# Fitting a helical minibinder to glutathione S-transferase

This site on a glutathione S-transferase from Pseudomonadota mixes aromatic and aliphatic side chains with charged ones. A binder must cover the oily surface without stranding those charges away from water. All structures and outcomes here are computed, and no binding has been measured.

Target: MREIVTFLELYLELTVRELYPEAFFGGKVSDNVKERQLKLLTRYIPAFARLAKFSPYIAGDTFTLADCAAAVHLPLVSSCTKIIYGKDLLADLPVKDYLKTLSERPSVQKVNADRKANTELMLSRNK

Starting binder, 90 residues: SNLQRDMMAMVRRLGSLLAFFQRGYAKYLANGADPKAKRPKAIKEFIDLLAEFRRALKEAAEAGEGLNREVQEALDRLMKALEHFQEAFA

Structure prediction before any mutation:
């Protein structure tokens, strides 16, 4: 569990965050940085794939703190790499199905449903 | 406890990421970007991801003693800082 969180935060997020200004905020990141970060991610993503279990949770059959970190960072890594490099570097991992599994948990579904219902209620009141 | 410490460290790292976003955007503006340009969709999506993180952290904490006061306060500060960041660049 801690090893997966450390990897998500220090190897994936810290590496890809150098790309976020261009990916998300319209800034510029040098080609040298993009190439360097691609080399790092090319090593780190397969290493992450050996740590992550996706069965069905990131560390195994139990929902843990590691899933909290994965739920934030995996979508950001996927989106950023798709924008910067033209392809989702996590595409060969079962991230999409994993995130769907997380969204189907009763507690996640309840929060999402409450959020949608509140948004719809506020929009109808403003009409 | 070790769970409370791990949760606090995670919240602090997300705070560092937000500070990095703020510095990145300031550098973007300093390089001549139009401040009236449509704000990137990514901040809204990051807000949604952090809201789900807060809920997921609360669920993971239920295996122990829940979120202690320090972690809850740090989460609240993080969410407020993120909302201010979004509003400042609206």
């Amino acid at each position: 569990m801690r090893e997966i969180v450390t990897f998500l935060e220090l190897y994936l997020e810290l590496t890809v965050r150098e790309l976020y200004p261009e990916a998300f905020f319209g800034g510029k990141v040098s080609d040298n940085v993009k190439e360097r970060q691609l080399k790092l991610l090319t090593r780190y993503i397969p290493a992450f794939a050996r740590l992550a279990k996706f069965s069905p949770y990131i560390a195994g059959d139990t929902f843990t703190l590691a899933d909290c970190a994965a739920a934030v960072h995996l979508p950001l890594v996927s989106s950023c790499t798709k924008i910067i490099y033209g392809k989702d570097l996590l595409a060969d991992l079962p991230v999409k199905d994993y995130l769907k599994t997380l969204s189907e948990r009763p507690s996640v579904q309840k929060v999402n449903a409450d959020r949608k219902a509140n948004t719809e209620l506020m929009l109808s009141r403003n009409k | 406890s070790n769970l409370q410490r791990d949760m606090m460290a995670m919240v602090r790292r997300l705070g560092s990421l937000l500070a990095f976003f703020q510095r990145g955007y300031a550098k973007y503006l300093a390089n001549g970007a139009d401040p009236k340009a449509k704000r990137p969709k990514a901040i809204k999506e990051f807000i949604d991801l952090l809201a789900e993180f807060r809920r997921a952290l609360k669920e993971a904490a239920e295996a122990g003693e829940g979120l202690n006061r320090e972690v809850q306060e740090a989460l609240d500060r993080l969410m407020k800082a993120l909302e201010h960041f979004q509003e400042a660049f609206a």

Each variant makes one swap in the running best and is compared with it.

## Around the aromatic patch

Problem: Binder L17, in helix 1, rests against target Y20. What does L17R do?

Solution: The variant is predicted to bind far worse, and no reliable pose emerges. Arginine probably brings a poorly accommodated charge into a nonpolar contact near the target's own R17.

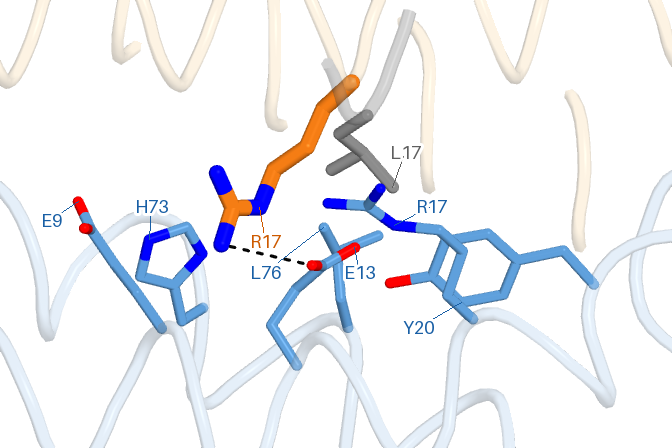
L17R near target E13, R17 and Y20, with the old side chain gray, the new one orange and target residues blue. Throughout, dashed lines are the polar contacts of just the one model drawn; some don't hold up in repeat predictions, and the text doesn't count them.

Problem: Binder P40, in helix 2, touches target F24. How does P40L fare?

Solution: It ranks higher and becomes the running best. L40 makes no lasting target contact, but binder F20 gains target F25. Replacing the rigid proline may let the helices settle differently.

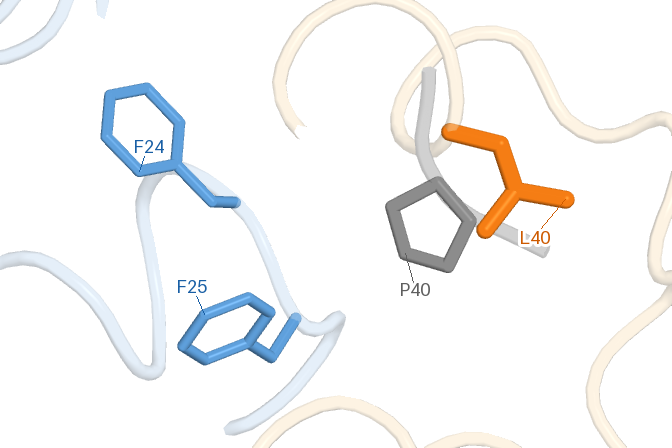
P40L with target F24 and F25.

Problem: Binder L17 now lies against target R17. What follows from L17M?

Solution: The calculation strongly disfavors it. Methionine reaches target E13, H73 and L76, yet these contacts bring no advantage. Since arginine also ranks lower, this spot may need leucine's compact, branched shape.

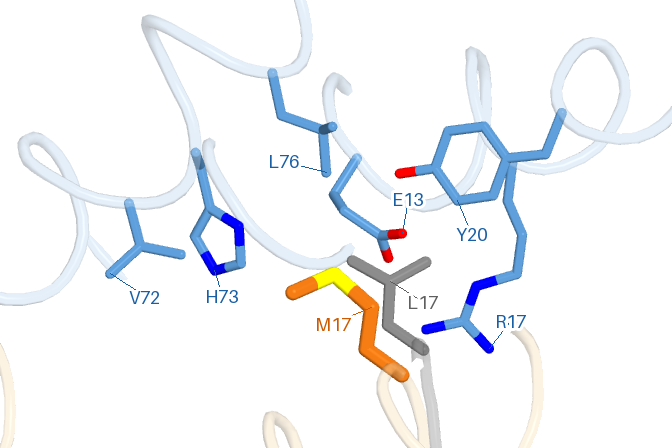
L17M among target E13, R17, H73 and L76.

Problem: Binder I43, in helix 2, meets target F25. What happens with I43P?

Solution: The variant ranks far lower and has no dependable pose. Proline lacks the backbone NH used in helical hydrogen bonding, so it likely distorts the helix while removing isoleucine's packing.

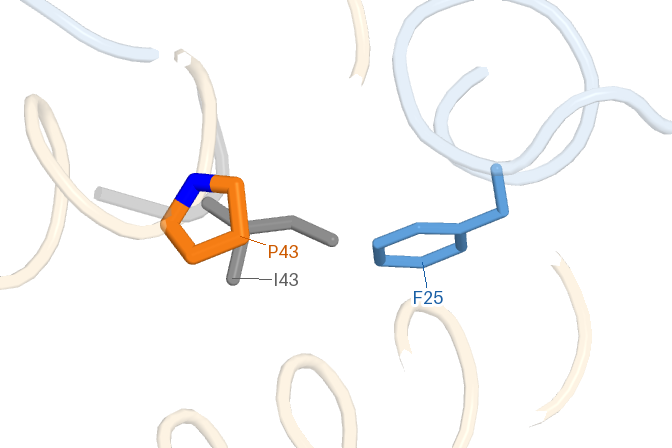
I43P beside target F25.

Problem: Binder R39, in helix 2, only grazes target E22, A23 and F24. What about R39L?

Solution: Predicted binding is much worse. Leucine meets target F25, but the binder shifts and its E59 leaves target F63. The new nonpolar contact may come at the expense of the overall fit.

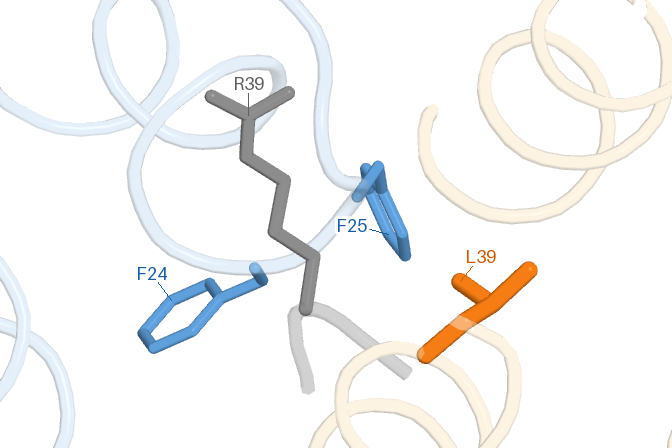
R39L near target F24 and F25, with the old binder overlaid on the new pose.

## Along helices 2 and 3

Problem: Binder H84, in helix 3, has no regular contact with the target. What does H84R change?

Solution: The calculation favors it, and it joins P40L in the running best. R84 also stays clear of the target, while binder L3 gains target L65. The benefit is presumably indirect, perhaps because arginine suits a helix better than histidine does.

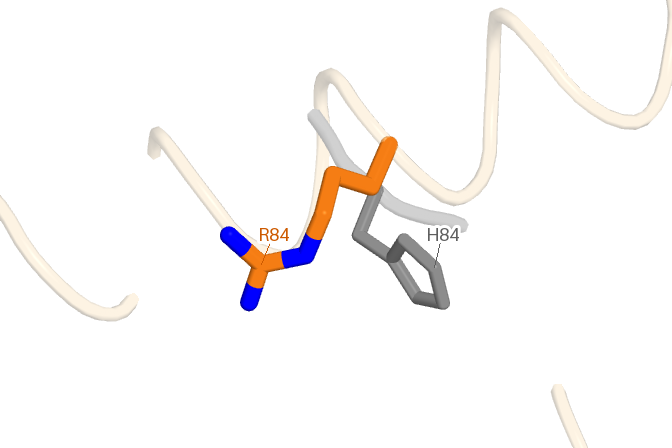
H84R, with no target residue close enough to draw.

Problem: Binder R54, in helix 2, makes no lasting target contact. How does R54A compare?

Solution: It ranks far lower. Alanine makes no contact either, but the pose moves. Binder F46 gains target V72, while binder M10 and F20 lose target V5 and F25, respectively. Arginine may help hold the binder's shape.

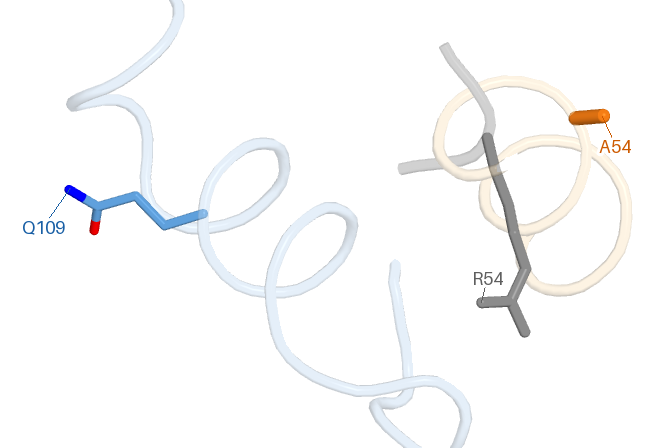
R54A with target Q109.

Problem: Take the same noncontacting binder R54. What does R54V do?

Solution: This variant is also predicted to bind much worse. Valine stays off the target, the pose shifts, and the same contacts with target V5 and F25 disappear. Alanine and valine differ greatly in helix preference, so their shared loss of length or charge is the likelier cause.

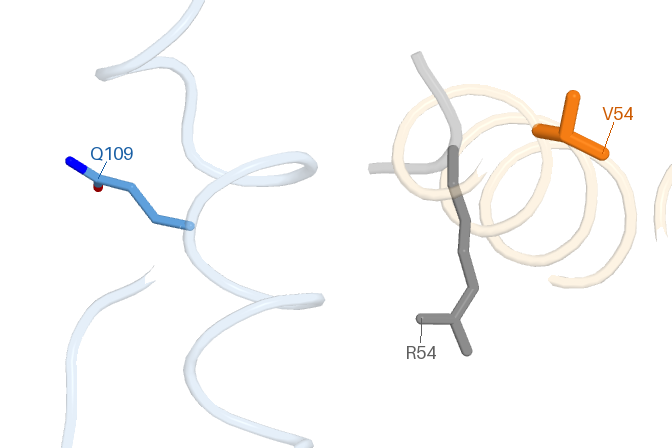
R54V with target Q109.

Problem: Binder F53, in helix 2, covers target C68 and V72. What is the effect of F53V?

Solution: It is strongly disfavored by the calculation. Valine keeps both partners, but binder L3 and M10 lose target L65 and V5, respectively. The smaller side chain probably underfills the space, letting the neighboring helix move.

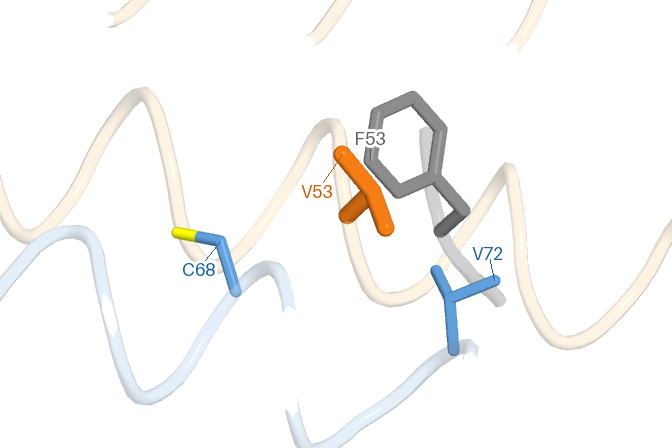
F53V against target C68 and V72.

Problem: Binder A60, in helix 2, touches target F63. Where does A60L rank?

Solution: It comes out about level and is not kept. Leucine adds target T64 and L65, while binder A56 loses target C68. The gain and loss may cancel.

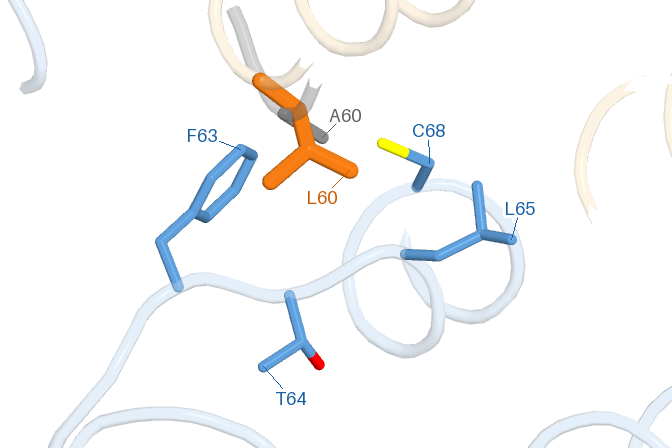
A60L near target F63, T64 and L65, with the old binder overlaid on the new pose.

Problem: Binder R55, in helix 2, brushes target R105. What comes of R55S?

Solution: Predicted binding is essentially unchanged, so R55 stays. Serine only skims target S107 and V111, suggesting that this position contributes little with either side chain.

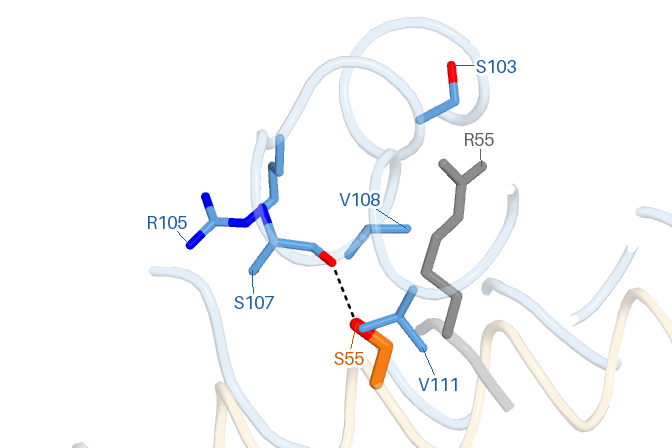
R55S near target R105, S107 and V111.

Problem: Binder E45, in helix 2, hydrogen-bonds to target S79. How does E45L perform?

Solution: It ranks about the same and is set aside. Leucine meets target L76, which binder F46 loses. Giving up the hydrogen bond and changing which residue covers L76 appears to be an even trade.

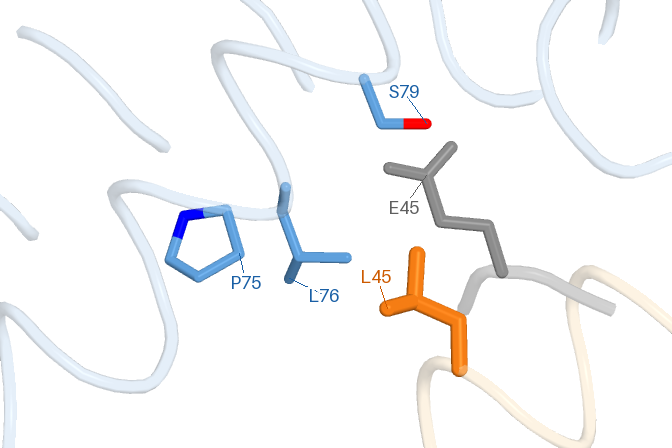
E45L near target P75, L76 and S79.

## Helix 1 and the R105 edge

Problem: Binder Q22, in helix 1, has no consistent target partner. What does Q22K do?

Solution: The variant is predicted to bind far better and becomes the running best. Lysine has no steady partner either, but the pose shifts. Binder S16 now hydrogen-bonds to target R17, and binder L17 meets target R17 and L76, while binder L3, A42 and L49 lose contacts. The new seating may explain the gain, though how lysine brings it about is unclear.

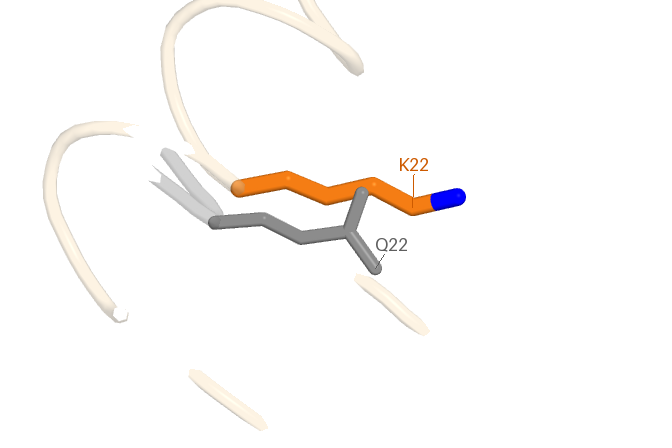
Q22K, with no target residue near enough to show.

Problem: Binder Q72, in helix 3, lies against target F63 and hydrogen-bonds to target R105. What follows from Q72S?

Solution: The ranking falls sharply. Serine holds neither partner, the pose moves, and binder S16 and L17 lose target R17. Serine is probably too short to do glutamine's job.

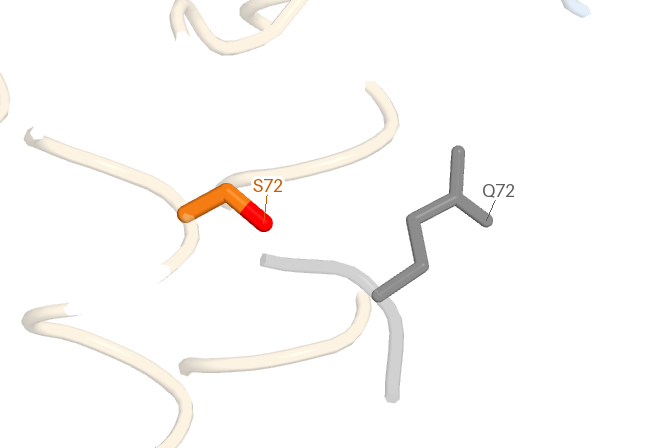
Q72S, with the old binder overlaid on the new pose and no target residue in range.

Problem: Binder R13, in helix 1, packs against target E9 and forms a salt bridge with it. How does R13N fare?

Solution: The calculation is about indifferent, and R13 remains. Asparagine still touches E9 without the salt bridge, while binder R5 is no longer close to the like-charged target R2. Either the bridge is worth little or reduced repulsion offsets its loss.

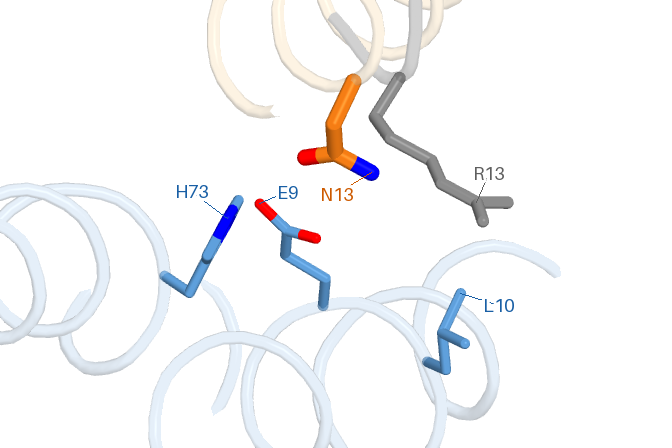
R13N near target E9, L10 and H73.

Problem: Binder M7, in helix 1, contacts target L65. What happens with M7Y?

Solution: The two rank alike, so methionine stays. Tyrosine keeps L65 and binder L57 gains it, while binder L17 and L67 lose contacts. There seems to be room for a ring, but no net reward.

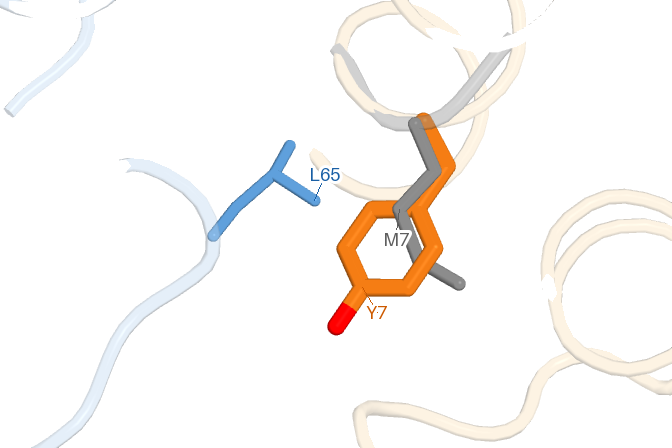
M7Y beside target L65.

Problem: Return to binder Q72, with its target partners F63 and R105. What does Q72M do?

Solution: It is predicted to bind far worse. Methionine retains neither partner, the binder shifts, and its L17 and F21 lose target L76. Methionine has the length that serine lacks, so the two results suggest that glutamine's amide and reach matter together.

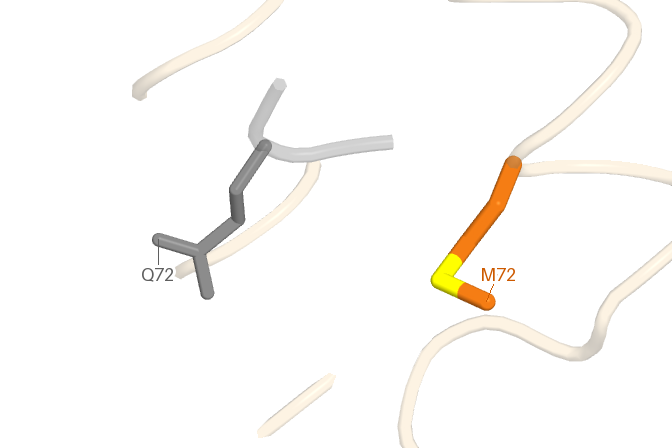
Q72M, with the old binder overlaid on the new pose and no target residue close enough to draw.

Problem: Binder D6, in helix 1, forms a salt bridge with target R2. How does D6E compare?

Solution: The ranking hardly moves, and the swap is not adopted. Glutamate touches R2 without the bridge, and binder L17 loses target R17 and L76. This particular ion pair appears dispensable.

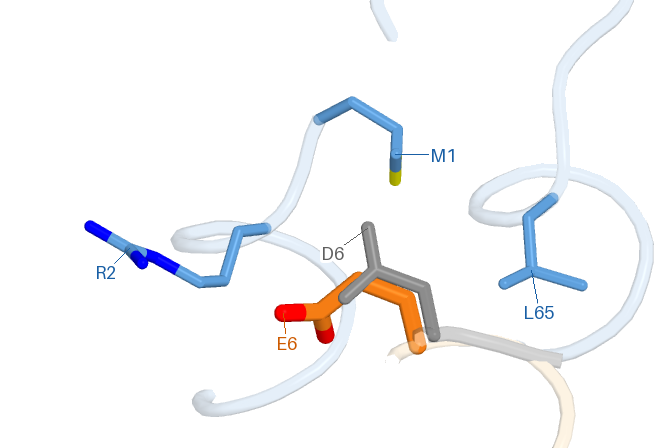
D6E near target M1, R2 and L65.

## What the target wants

The best design carries Q22K, P40L and H84R. It ranks far above the start, with a confidently predicted interface.

Final binder: SNLQRDMMAMVRRLGSLLAFFKRGYAKYLANGADPKAKRLKAIKEFIDLLAEFRRALKEAAEAGEGLNREVQEALDRLMKALERFQEAFA

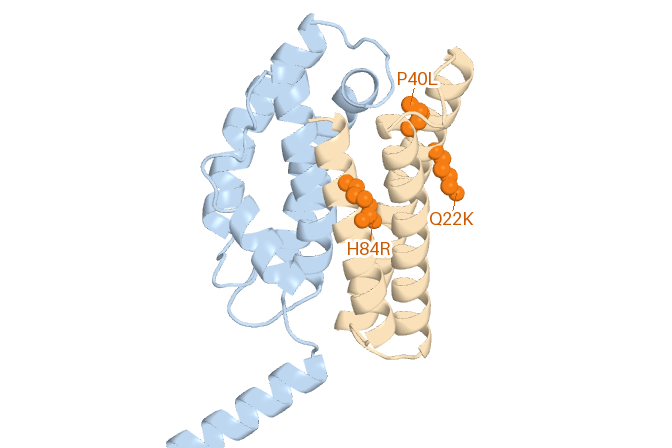
The final complex, with the target pale blue, the binder pale orange and side chains changed from the start as orange spheres.

The predictions favor a broad nonpolar face with well-fitted side chains: binder L17 against target R17 and L76, binder I43 against target F25, and a large residue such as binder F53 over target C68. In the model, binder F20, F21, F85 and F89 add aromatic cover around target Y20, F24 and F25, while binder M10, L67 and L75 cover the region around target F63 to A69, though none of these binder positions was varied.

Among polar contacts, the calculation favors glutamine at binder position 72, hydrogen-bonded to target R105. The salt bridges to target R2 and E9 seem less important, and binder positions 7, 45, 55 and 60 tolerate the swaps tried. Residues without steady target contact also matter: binder K22, L40, R54 and R84 are all preferred.

The predictions advise against arginine or methionine at binder position 17, proline at 43, leucine at 39, smaller side chains at 53 or 54, and loss of the amide at 72. An added contact is favored only if the rest of the interface still fits.